Recognition of a helical surface on a HEPN domain

A surface that mixes exposed hydrocarbon with charges of both signs poses a double problem: a partner must cover the nonpolar patches without stranding the polar groups beside them. Such was the site on the HEPN AbiU2-like domain-containing protein from Kosmotoga, approached here with a 67-residue minibinder. Every structure described, and every gain, loss or lack of change in binding, was computed rather than measured.

Target sequence: MKLESILKPEAVDAFYRRKTVFTEEIKILNNIVDALEELDDLPVKTALFEIACVRSVKLLLNSGYTFRNLRLFLYGNVLKPFRKKLSSALEKLENKEKELEATIRKVKNFRDHQIVHLDPRFAFEGEKNEGISLKDIKEILEYLQESVRVIFEAEY

Starting binder: MPDLPDMTPVEWIRFLLERAEEEVEEVEEAVAEAEDMDEEELEEARAFLAALRRAIEAFSAFLERQQ

The binder presented two helices and their adjoining loops. Below, mutated residues belong to the binder and their contact partners to the target.

The first mutant combined E40S and F62H in the second helix. E40 had hydrogen-bonded to the target loop at N62 and S63, while F62 lay against D41 and V44. The result was a predicted loss. H62 kept both neighbours and hydrogen-bonded to D41, but S40 made no lasting contact, and the bond from binder D38 to S63 disappeared. Either the loosened loop or the more polar ring may have been responsible.

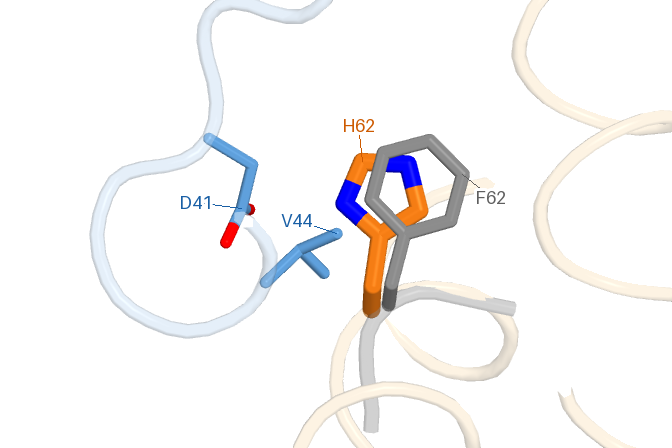
F62H beside target D41 and V44, with the old side chain gray, the new one orange and target residues blue. The close-ups each come from a single predicted structure, whose polar contacts are dashed; the description keeps to bonds found in a majority of the models.

L4I, E40D and A58R came next. L4, in the N-terminal loop, had touched N31, E40 had held the target loop, and A58, in the second helix, had rested on P43. A loss was predicted. R58 formed a salt bridge with E50, but I4 only grazed N31 and D40 let go of the loop, so the new ion pair apparently did not compensate.

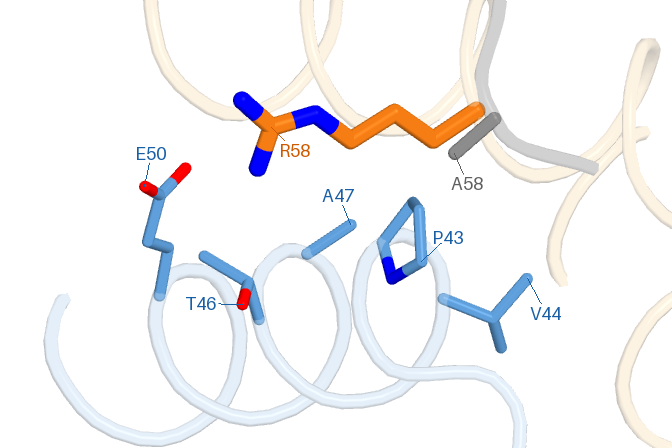
A58R with target P43, A47 and E50.

Another mutant carried E40F, E44T and R65K, all in the second helix. Near the loop contact of E40, E44 had lain against K58 and L61 and paired with R111; R65 had paired with D41. The predicted loss was large. K65 preserved its salt bridge, whereas F40 and T44 scarcely reached the target. Giving up two neighbouring polar attachments together was the likely cause.

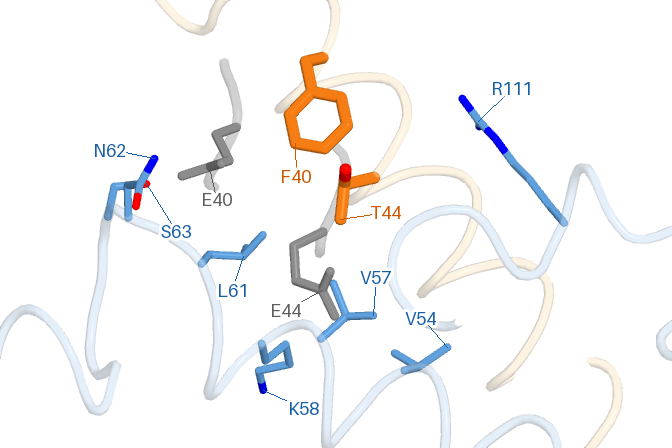
E44T and E40F near target K58, L61, N62, S63 and R111.

E41Q, R54Q and R65E altered a second-helix glutamate that touched S63 and G64 and the arginines paired with E50 and D41. This brought a predicted loss. Q41 still met S63, but both salt bridges vanished, and E65 put a negative charge near D41, a plausible source of repulsion.

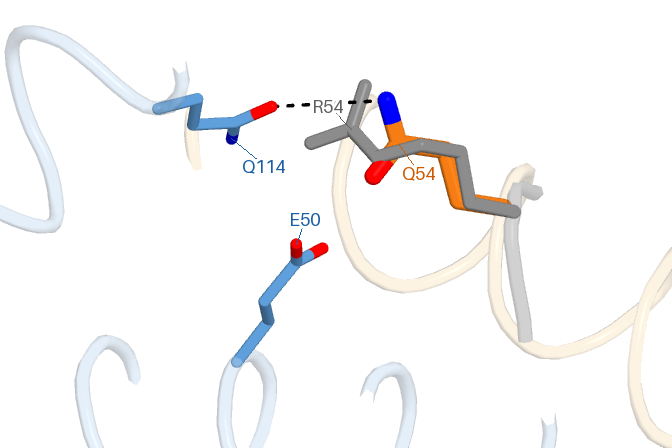
R54Q near target E50 and Q114.

E44D and F48I shortened the partner of R111 and removed a second-helix ring lying across V54 and R55. Predicted binding was essentially unchanged. D44 still paired with R111 and I48 still met V54, which suggested that smaller residues of similar character could serve.

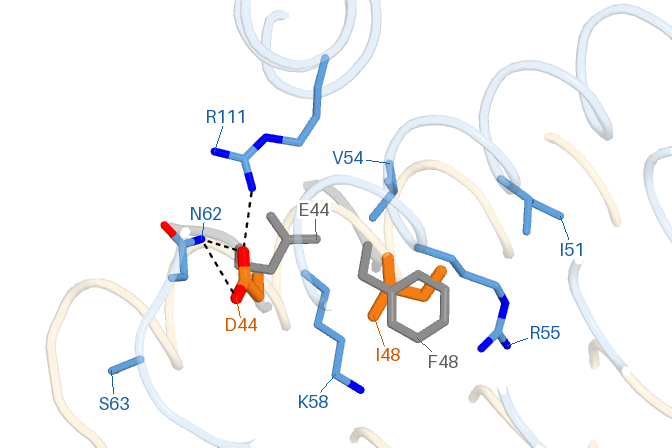
E44D and F48I with target V54, R55, K58 and R111.

E44D was then combined with A58S, again changing the partner of R111 along with the alanine on P43. Neither gain nor loss was predicted. D44 retained K58, L61 and R111, and S58 stayed against P43, probably because it remained small.

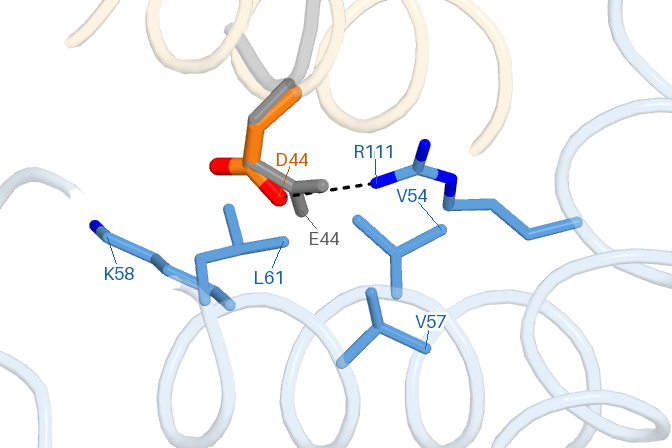
E44D with target K58, L61 and R111.

P2E and F62P replaced a loop proline that brushed N31 and the ring against D41 and V44. A large predicted loss followed, and the binder could no longer be placed reliably. No contacts could be interpreted, although proline, which lacks an amide hydrogen, may have disrupted the second helix.

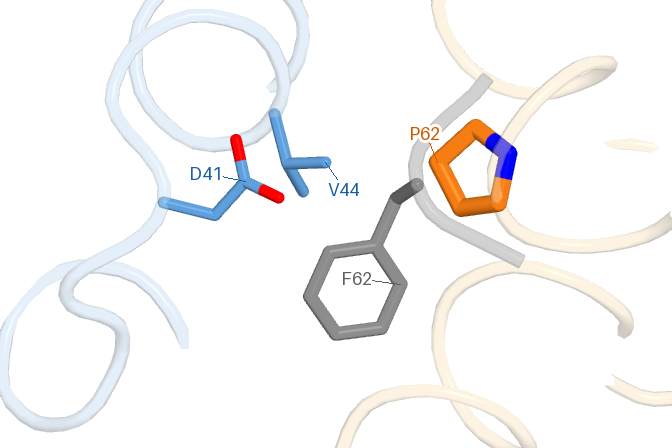
F62P with target D41 and V44.

M1K, P9V and E23G were made together. M1 had touched K27, I28 and N31; in the first helix, P9 had met L39 and E23 had paired with R55. The prediction hardly moved. K1 kept only N31, V9 kept L39, and G23 lost the salt bridge, which thus appeared dispensable in this combination.

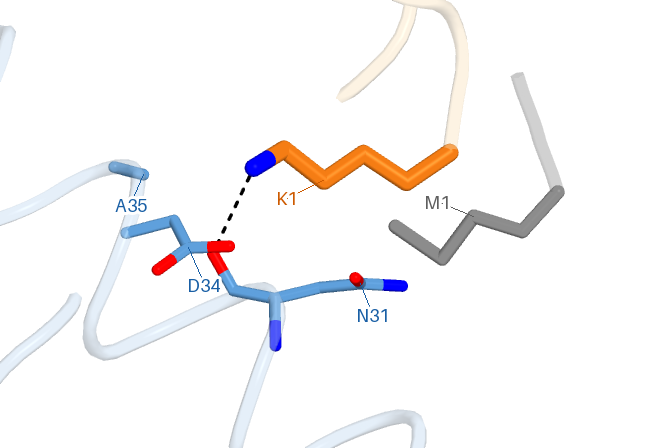
M1K near target N31, D34 and A35, with the old binder laid onto the new pose.

L4F and P5K changed the loop leucine on N31 and an adjacent proline with no persistent contact. They produced a predicted gain, and this mutant replaced the starting binder as the best design so far. F4 lay against N31, K5 grazed D34, the backbone of binder P2 hydrogen-bonded to N31, and binder W12 reached L48. The loop may have seated better, though neither mutation could be credited alone.

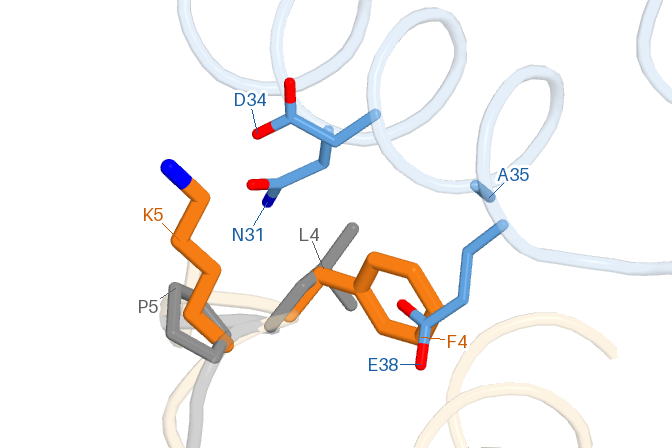
L4F and P5K beside target N31, D34, A35 and E38.

On that background came D3Q, R46M and A47N. D3, in the loop, had paired with K27; in the second helix, R46 had no regular partner and A47 touched R111 and I115. The predicted effect was neutral. Q3 lost the salt bridge, M46 remained unengaged and N47 kept only R111, suggesting that the lost contacts had contributed little.

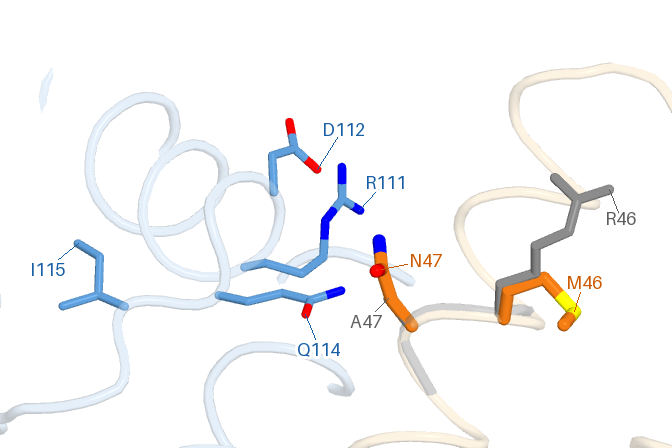
A47N and R46M near target R111, D112 and I115.

D3E, R19F and E40N changed the partner of K27, a first-helix arginine close to the like-charged R55, and the glutamate on the target loop. No appreciable change was predicted. E3 and N40 gave up their predecessors' polar contacts, while F19 settled against I28. Relieved repulsion and new nonpolar contact may have offset the losses; in any case, E40 was not indispensable.

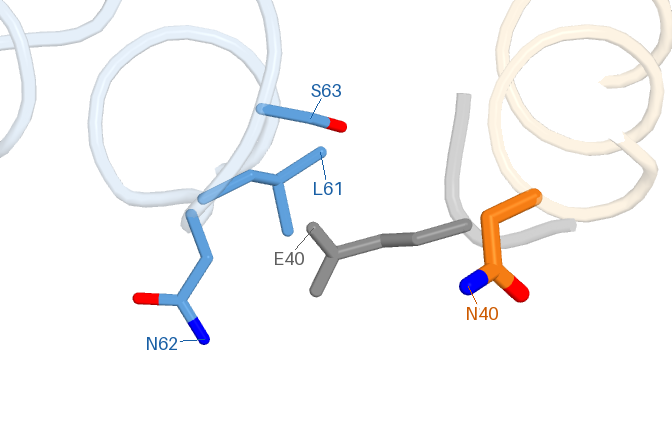
E40N beside target L61, N62 and S63.

E44Q, A50I and A51V lay along the second helix. In the best design so far, E44 touched K58 and L61 without its earlier salt bridge, A50 touched I115, and A51 touched E50. A gain was predicted, and all three mutations were carried forward. Q44 hydrogen-bonded to R111 and the backbone of V54, I50 reached V116, and V51 nestled among E50, I51, V54 and I115. The amide's hydrogen bonds and the fuller nonpolar fit could each have helped.

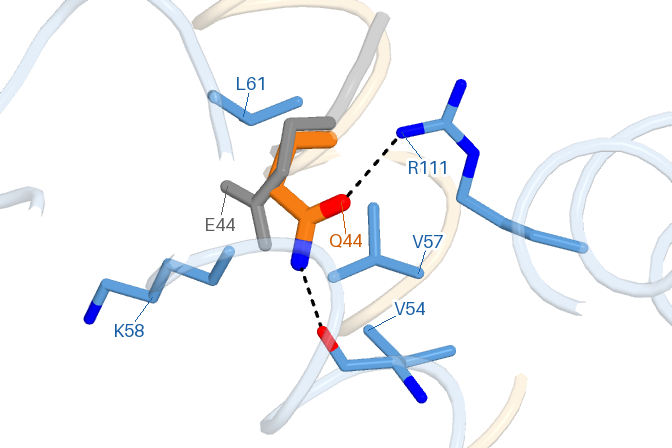
E44Q with target V54, K58, L61 and R111.

L16F and A20I enlarged two first-helix residues, of which L16 had just reached L48 and A20 had no lasting partner. Predicted binding stayed level. F16 spread across I28, I32, L48 and I51, while I20 remained unengaged. The binder's M1 and F4 lost contacts, perhaps cancelling any benefit from the ring.

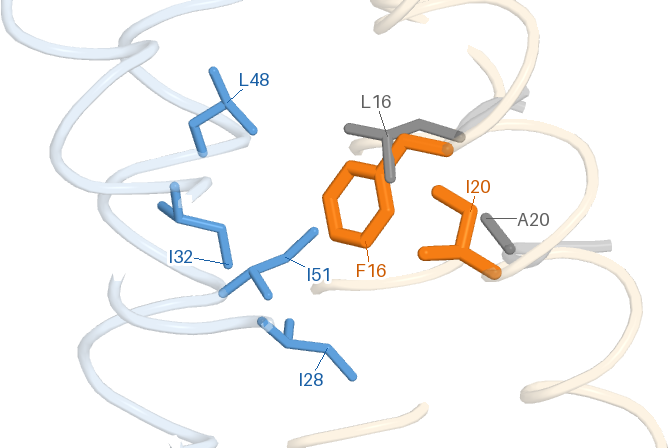
L16F and A20I with target I28, I32, L48 and I51.

V51Q and R54Y replaced the recently introduced valine amid E50, I51, V54 and I115, and the arginine bound to E50 and the backbone of I115. The pair gave a predicted loss. Q51 hydrogen-bonded to Q114 and Y54 met T46, A47 and H117, but neither held I115, and the salt bridge was gone. The new contacts seemed a poor exchange.

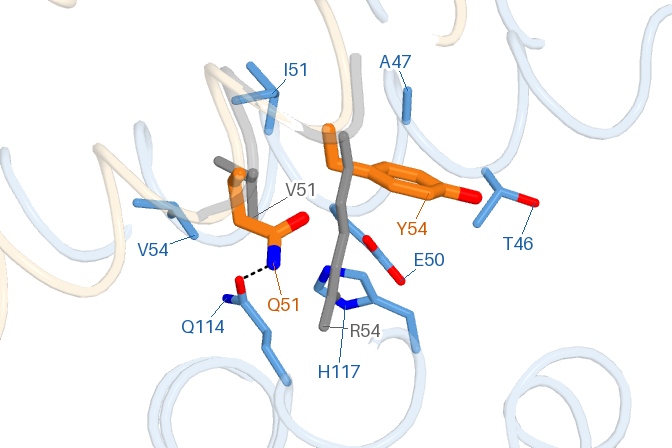
V51Q and R54Y with target T46, A47, E50, I51, V54, Q114 and H117.

D3K and D38S removed two loop carboxylates, the first now only skimming K27 and N31, the second hydrogen-bonded to S63. The outcome was neutral in the prediction. K3 stayed peripheral and S38 kept the bond to S63, which apparently needed no charge.

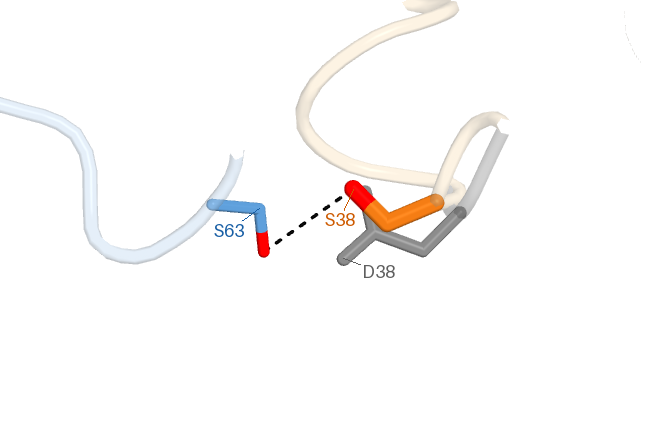
D38S beside target S63.

F4Y and F62Q changed two aromatic residues. F4 by then covered N31, D34, A35, E38 and L39, and F62 still met D41 and V44. A predicted loss resulted. Y4 hydrogen-bonded to E38 but left N31, A35 and L39, while Q62 kept its neighbours. The hydroxyl may have drawn the ring away, or glutamine may have covered V44 less well.

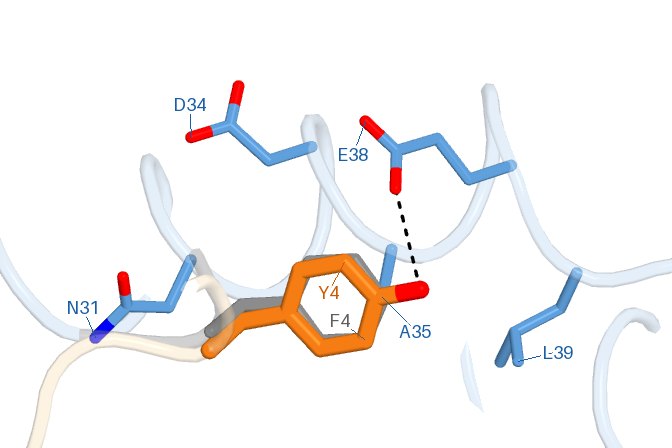
F4Y with target N31, D34, A35, E38 and L39.

The best design overall therefore carried L4F, P5K, E44Q, A50I and A51V. It had a confidently modelled interface and a predicted gain over the start.

Final binder: MPDFKDMTPVEWIRFLLERAEEEVEEVEEAVAEAEDMDEEELEQARAFLIVLRRAIEAFSAFLERQQ

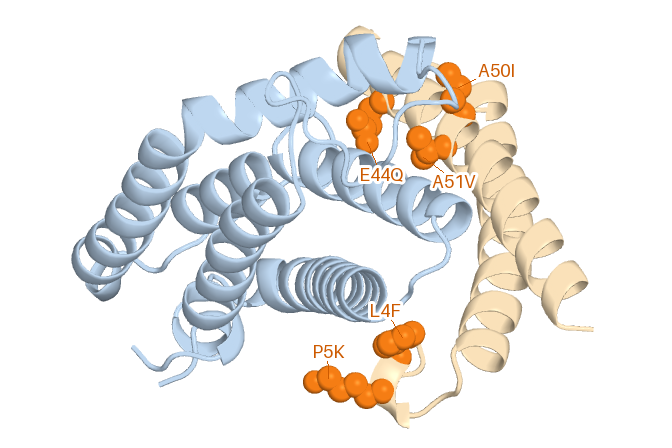
The final complex, with the target pale blue, the binder pale orange and side chains that differ from the start as orange spheres.

The predictions favored nonpolar coverage bordered by matched polar groups, although mutations always came in combination and individual credit remained uncertain. On the binder, they favored phenylalanine at 4, beside W12, over the target's N31 to L39 stretch; branched aliphatic residues at 50 and 51 against V116, I51, V54 and I115; and phenylalanine at 62, with F59, against V44. Position 44 suited an amide or carboxylate able to reach target R111, and positions 54 and 65 suited positive charges facing target E50 and D41. Glutamate at 40 held the target loop, though its loss could be absorbed. The changes to avoid were those that accompanied predicted losses: removing the polar contacts at 40 and 44 together, placing an acid opposite target D41, making positions 4, 51 or 62 more polar, and putting proline into the second helix.